Q: How can a nanobody grip a site where charged and greasy side chains share a helix, beside a strand and loops with exposed backbone?

A: It has to cover the nonpolar patches while giving buried polar groups partners. The target here is a plasmid stabilization protein from Hyphomicrobiales. Every structure and outcome we discuss is computed, with nothing measured.

Q: The target sequence is: MTYRVTRRPRARKDLVALWSLIAADNETAADGVLDRIEGILRMLGEHPEAGRNRDEVSAGLRSFPVGNSVLFYRLQSDRLILVRVLSYGQDIEGAAFQ

The starting binder is: QVQLQESGGGLVEAGGSLRLSCLGSGLTSRIFAYGWFRQAPGKEREFVASIDPDGVNTNYADSVKGRFTISRDNAKNTVYLQMSSLKPEDTAVYYCAGFYSRRGYVWGQGTQVTVSS

Predicted complex (target, then binder):
């Protein structure tokens, strides 16, 4: 079963911020990072169990690393909901995952 | 075009080891990550492991973590899956995959791994 990928508003804001940070030096690299994230999200829609279980952070949360970023998502009905996109090593305990 | 060819499958006793290889040819420079997937009879294809060619970013399904190791030899354009402590539940056709940005996957033909009890 393939889950339909959706993005919460905060995750979309995270993606814009990530693009902007990289694009300040290299727009092609910034586009490339977003393209990789989209490819991984498509894979996760087909294989949602590939992400690491993160129930210790918040019930139902899963994560999957992509380059220097970590994707955080939840599964709901037939949807994969991208909740956050954080940089590797960011403090996740203070972040909102709603 | 990109082609992927798996090798190294076979019959092995439970507790044993195998190393799968995935040789890439063609326009492999456009692949941003490689993965191994497997499909047992009557089940959906499932993720096993992935590796990021641009960095040392690896990920493993919980069912294989600690037993399987994915690696890459850039000089040989080859991705490996070292499988140890094999179980009958690991019996499946194993597929190598190459990830294109938004285009999805390119798949190999698969190699059979059979673990006897």
């Amino acid at each position: 079963m393939t889950y339909r990928v959706t993005r919460r508003p905060r995750a979309r804001k995270d993606l814009v911020a990530l693009w902007s940070l990289i694009a300040a030096d290299n727009e092609t690299a910034a586009d490339g990072v977003l393209d990789r994230i989209e490819g991984i999200l498509r894979m996760l829609g087909e294989h949602p169990e590939a992400g690491r279980n993160r129930d210790e952070v918040s019930a139902g949360l899963r994560s999957f690393p992509v380059g220097n970023s970590v994707l955080f998502y939840r599964l709901q009905s037939d949807r994969l909901i991208l909740v956050r996109v954080l940089s590797y090593g960011q403090d996740i305990e203070g972040a909102a995952f709603q | 075009q990109v082609q992927l060819q798996e090798s190294g499958g076979g019959l092995v006793e439970a507790g044993g080891s195998l190393r799968l290889s995935c040789l890439g040819s063609g326009l492999t420079s456009r692949i941003f990550a490689y993965g191994w997937f497997r499909q047992a009879p009557g089940k959906e294809r499932e993720f096993v492991a992935s590796i990021d060619p641009d960095g040392v970013n690896t990920n493993y399904a919980d069912s294989v973590k600690g037993r399987f190791t994915i690696s890459r030899d850039n000089a040989k354009n080859t991705v490996y899956l070292q499988m140890s402590s094999l179980k009958p539940e690991d019996t499946a056709v194993y597929y190598c995959a190459g990830f294109y940005s938004r285009r999805g996957y390119v798949w190999g033909q698969g190699t059979q791994v059979t673990v006897s009890s």

Numbering is sequential along each chain, with no antibody scheme. Each mutant is compared with the reference, the best binder so far. Binder S101, in CDR3, grazes target D35 and G39. Is binding predicted to be weaker or stronger with S101→G?

A: Stronger, so this becomes the reference. Glycine also makes little contact, but binder R102 gains backbone hydrogen bonds to target D35, and framework F37 reaches target M43. Removing the side chain probably lets the loop settle against the helix.

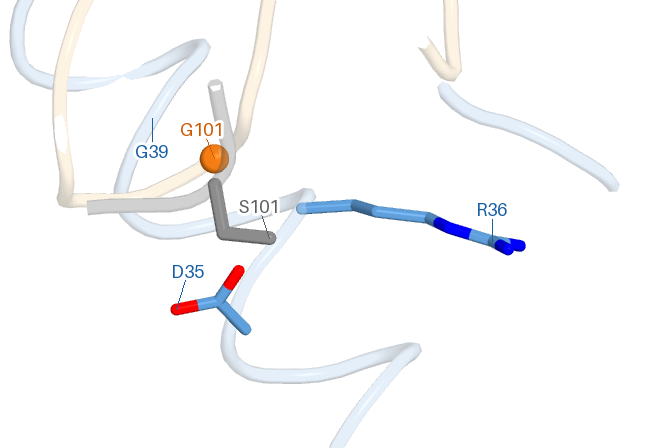
S101→G beside target D35, R36 and G39, with the old side chain gray, the new orange and the target blue. In every panel, a dashed line is a polar contact in that particular model; some don't hold up in repeat predictions, and the text doesn't count them.

Q: In CDR3, R102 salt-bridges target D35, leans on E38 and hydrogen-bonds through its backbone to D35 and R42. Binder Y105 lies against target M43 and hydrogen-bonds to E46. Does R102→N/Y105→E make the modelled binder stickier?

A: No, far less sticky, and no reliable pose emerges. Placing glutamate near target E46 might cause repulsion, but the two effects cannot be separated.

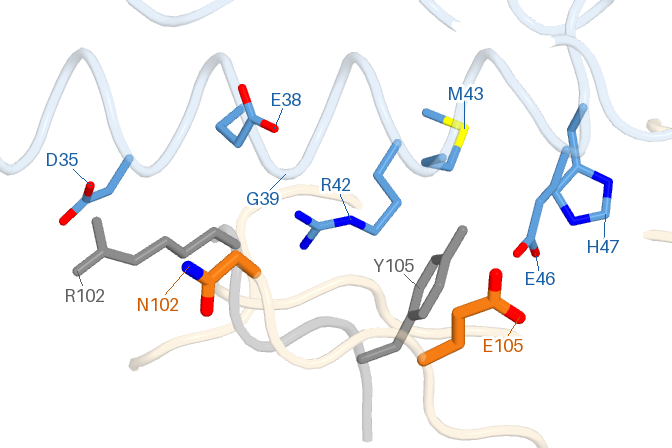
R102→N/Y105→E near target D35, E38, R42, M43 and E46.

Q: D52, in CDR2, has no lasting contact, while R102 holds that salt bridge. Is D52→E/R102→S predicted to be deleterious?

A: No, it is highly advantageous, and both substitutions enter the reference. E52 rests on target V66 and hydrogen-bonds to the G67 backbone, plausibly thanks to its extra methylene. Binder S102 keeps the backbone bonds and replaces the salt bridge with a hydrogen bond to target D35.

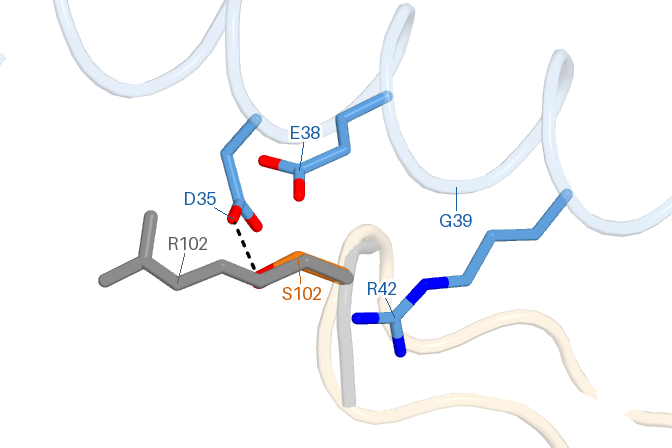
R102→S beside target D35, E38 and R42.

Q: Binder G101 skims target D35, R36 and G39, and Y105 meets M43 and E46. True or false: G101→H/Y105→H is expected to favor binding.

A: False; it is expected to disfavor it. H101 only brushes target D35, and H105 finds no stable partner. Binder S102 loses its backbone-to-backbone bond with D35, and binder R103 approaches the like-charged target R42. Bulk at 101 may displace the loop.

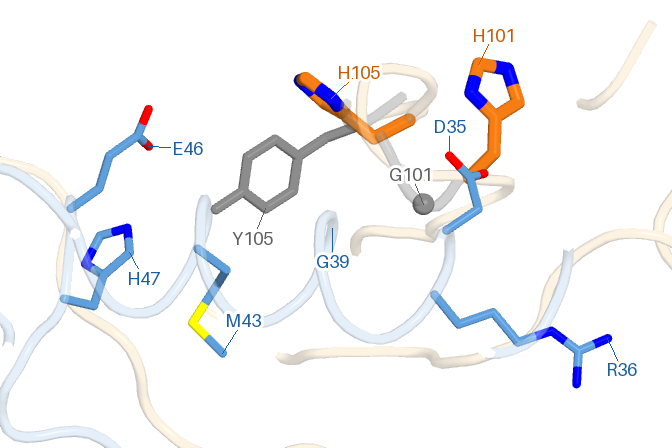
G101→H/Y105→H near target D35, R36, M43 and E46.

Q: F32, in CDR1, sits on target R36 and I40, and F99, in CDR3, on I40 and M43. Weaker or stronger in the prediction: F32→H/F99→N?

A: Weaker. H32 hydrogen-bonds to target D35 and stays on R36, N99 bonds to the target G39 backbone, and binder E52 gains a salt bridge to R36. But neither new residue covers target I40 or M43, and polar bonds apparently cannot repay that loss.

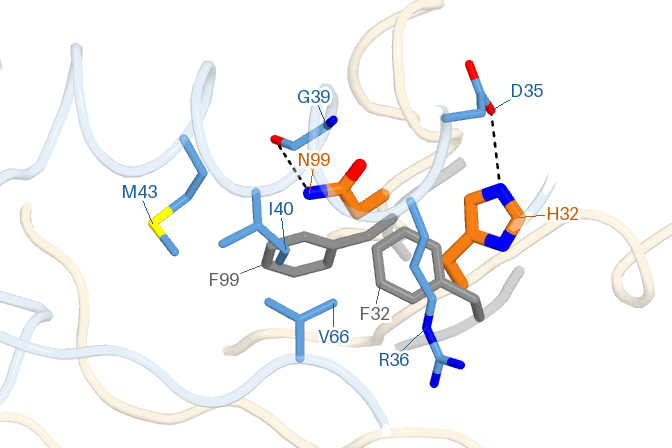
F32→H/F99→N near target D35, R36, G39, I40 and M43.

Q: N57, in CDR2, touches target P65 and hydrogen-bonds to Y88 and the G67 backbone, while binder F32 covers R36 and I40. Should F32→Y/N57→H make the binder stickier?

A: No, it is predicted to be much less sticky. The pose shifts, with Y32 bonding to the target R36 backbone and H57 to target N68. Binder E52 and H57 both lack a bond to target G67, suggesting that a CDR2 anchor has slipped.

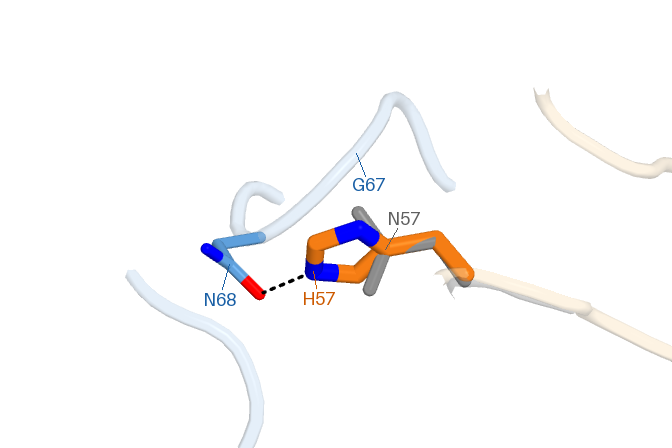
N57→H near target G67 and N68, with the old binder overlaid on the new pose.

Q: With F32 on target R36 and I40, and binder G101 skimming the helix, is F32→W/G101→H deleterious in the model?

A: Yes, deleterious. W32 keeps both contacts, while H101 barely reaches target D35. Binder S102 again loses its backbone-to-backbone bond there, which casts suspicion on the histidine without clearing the tryptophan.

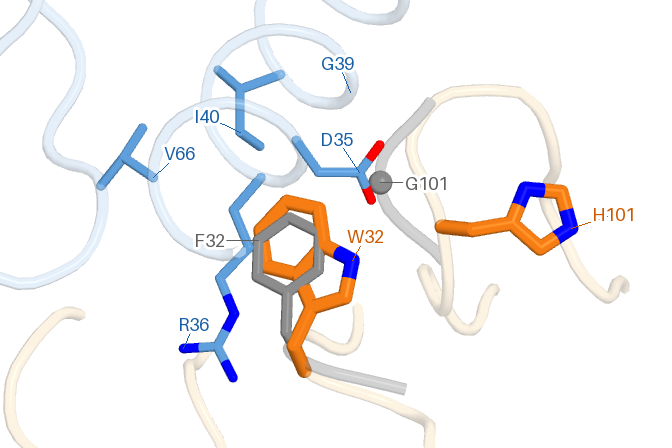
F32→W/G101→H near target D35, R36 and I40.

Q: S50, in CDR2, grazes target F64, and binder G101 lightly touches D35, R36 and G39. True or false: S50→N/G101→Q should favor binding.

A: False; predicted binding falls sharply, with no dependable pose. Both side chains grow, so crowding at either site is possible.

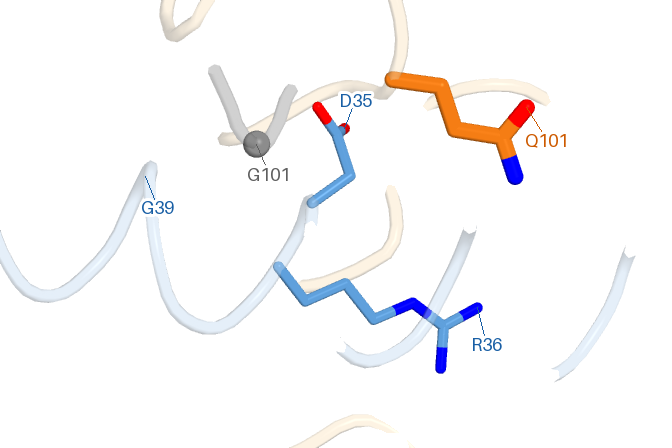
G101→Q near target D35, R36 and G39, overlaid on the earlier pose.

Q: Binder S102 hydrogen-bonds to target D35 and R42 and touches E38. Is modelled binding weaker or stronger with S102→R?

A: Neither, and serine stays. Arginine restores the salt bridge to target D35, though the backbone bond to R42 goes. Since this reversal changes so little, D52→E evidently supplied the earlier large gain.

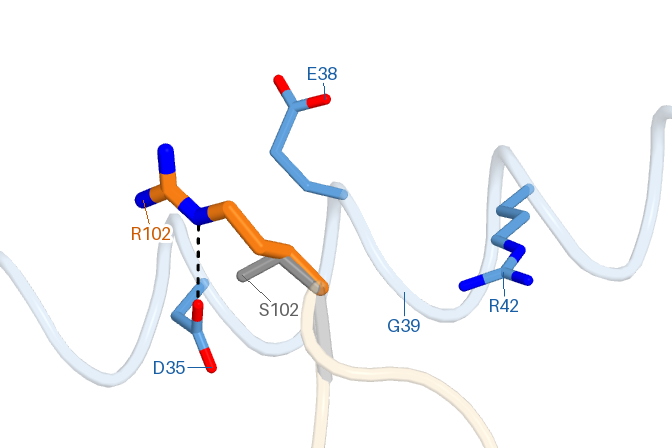
S102→R beside target D35, E38 and R42.

Q: Binder N57 holds target P65, G67 and Y88, and F99 covers I40 and M43. Does N57→S/F99→P make the binder stickier, as computed?

A: No, far less sticky, without a credible pose. Serine may be too short for asparagine's bonds, and proline removes an aromatic ring while constraining the backbone. Either could be responsible.

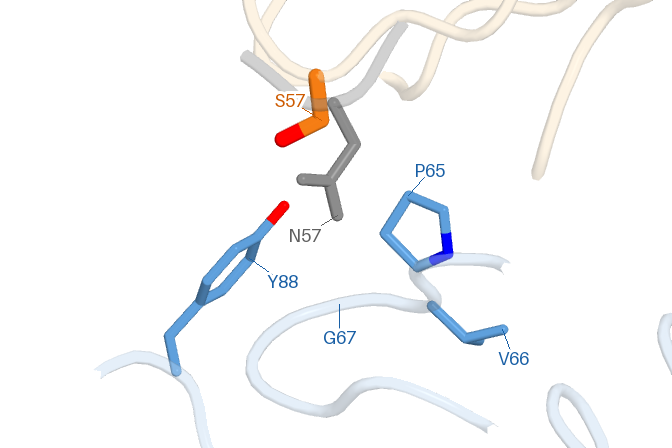
N57→S near target P65, G67 and Y88, overlaid on the earlier pose.

Q: Given the contacts of binder S102 with target D35, E38 and R42, is S102→K expected to be deleterious?

A: No, it is neutral, and the reference stands. Lysine lies against target D35 and E38 and keeps backbone bonds to D35 and R42. Serine, arginine and lysine fare alike, so the backbone probably matters more here than charge.

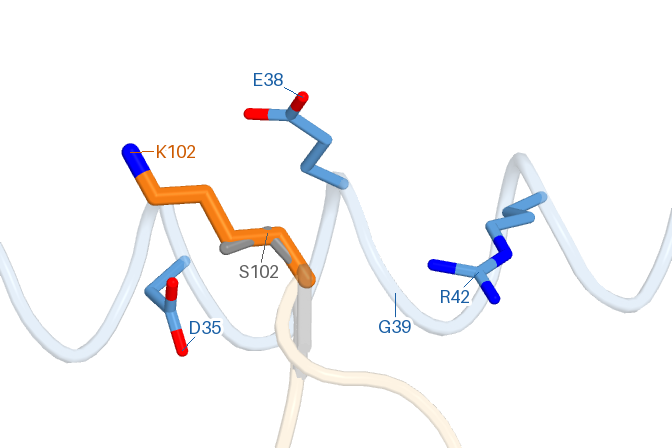
S102→K beside target D35, E38 and R42.

Q: Binder E52 and N57 both bond to the target G67 backbone, and touch V66 and P65 respectively. True or false: E52→M/N57→K would favor predicted binding.

A: False; it would disfavor it. M52 only skims target F64 through G67, and K57 rests on target Y88. The hydrogen bonds from both positions vanish, so length alone seems insufficient.

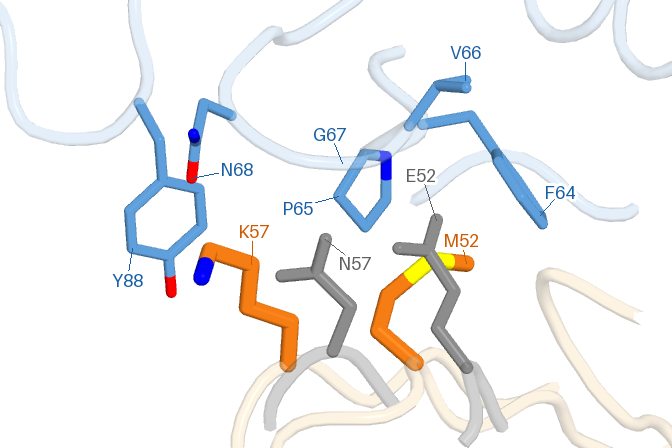
E52→M/N57→K near target F64 through G67 and Y88.

Q: Binder E52 meets target V66 and G67. Weaker or stronger, by prediction: E52→S alone?

A: Much weaker. Serine makes no lasting contact, just like the original aspartate. Both are presumably too short to span the gap.

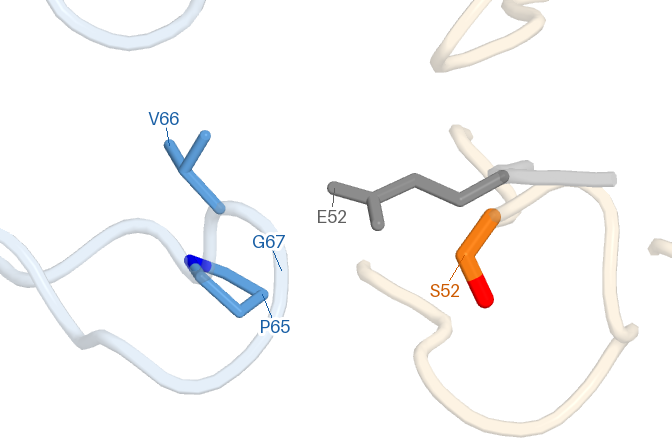
E52→S near target P65, V66 and G67.

Q: Binder F99 covers target I40 and M43. Does F99→T make the modelled binder stickier?

A: No, far less sticky, and no pose is convincing. This substitution stands alone, suggesting that the interface relies on a large nonpolar side chain here.

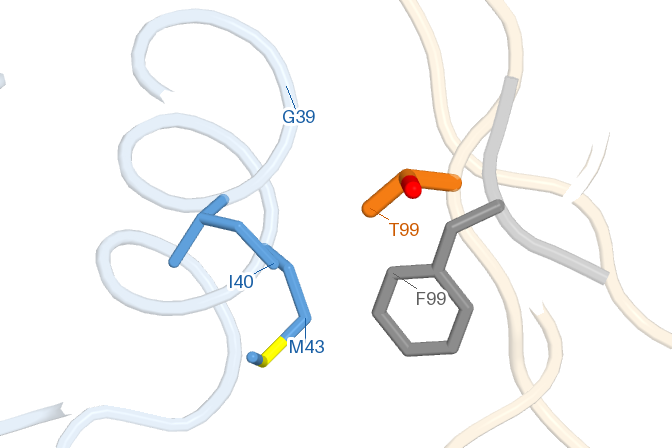
F99→T near target G39, I40 and M43.

Q: A33, in CDR1, has no consistent contact, and binder Y105 meets target M43 and E46. Is A33→M/Y105→T predicted to be deleterious?

A: No, it is advantageous, and both join the reference. M33 packs against target I40 and F64, while T105 has no stable partner. Binder F37 picks up target M43, and F99 lets go of I40. Methionine plausibly fills a greasy gap between helix and strand, though neither substitution is tested alone.

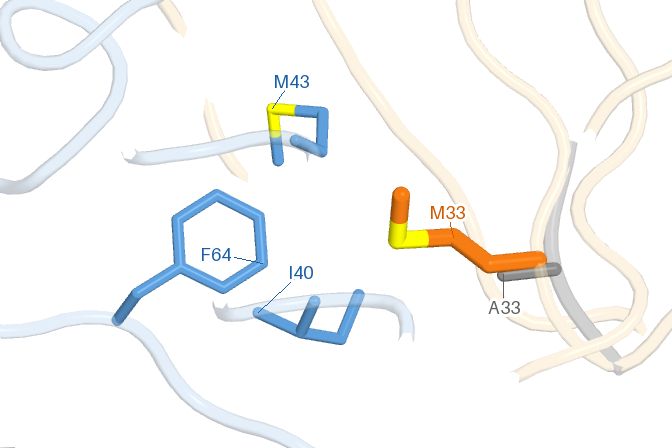
A33→M near target I40, M43 and F64.

Q: Binder F32 rests on target R36 and I40, and E52 meets V66 and G67. True or false: F32→Y/E52→T is expected to favor binding.

A: False; it is expected to disfavor it heavily. Y32 keeps both contacts, but T52 loses its hold, and binder S102 loses hydrogen bonds to target D35. A short residue at 52 is the likelier cause, although tyrosine may contribute.

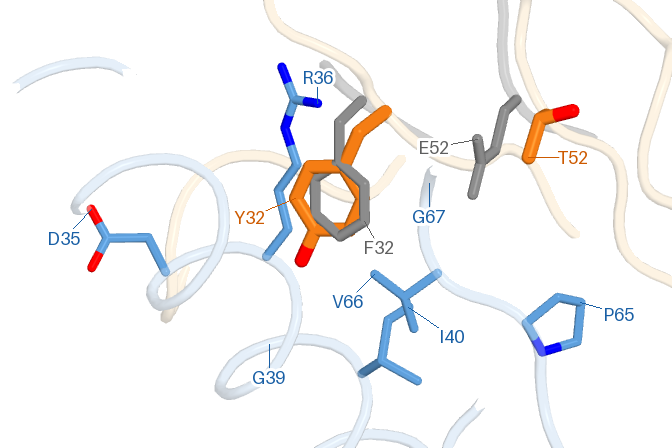
F32→Y/E52→T near target R36, I40, V66 and G67.

Q: Which design is best overall?

A: The one carrying A33→M/D52→E/S101→G/R102→S/Y105→T, predicted to bind far better than the start, with a confident interface. Its sequence is: QVQLQESGGGLVEAGGSLRLSCLGSGLTSRIFMYGWFRQAPGKEREFVASIEPDGVNTNYADSVKGRFTISRDNAKNTVYLQMSSLKPEDTAVYYCAGFYGSRGTVWGQGTQVTVSS

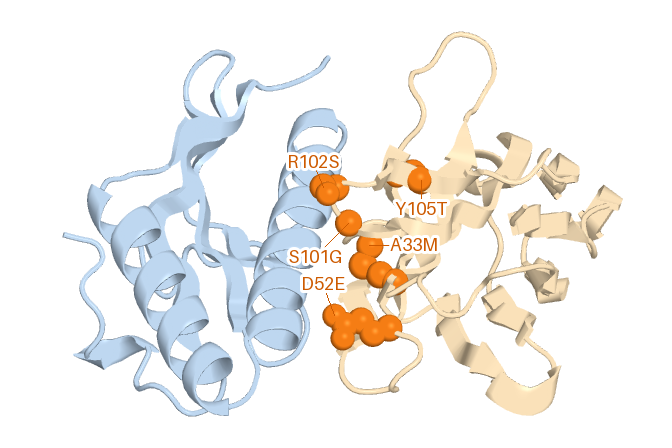
The final complex, with the target pale blue, the binder pale orange and side chains that differ from the start as orange spheres.

Q: What does this target want from a binder?

A: The predictions favor nonpolar cover for target I40, M43 and F64, supplied by binder F32, M33, F37, F47 and F99. They favor glutamate at binder 52 and asparagine at 57, both bonding to the target G67 backbone. Glycine suits binder 101, apparently helping the backbone at 102 meet the target helix, while 102 itself accepts serine, arginine or lysine.

They argue most clearly against shortening 52 or making 99 small and polar. Bulk at 101 and replacements at 32 or 57 also fare poorly, though only ever in paired substitutions.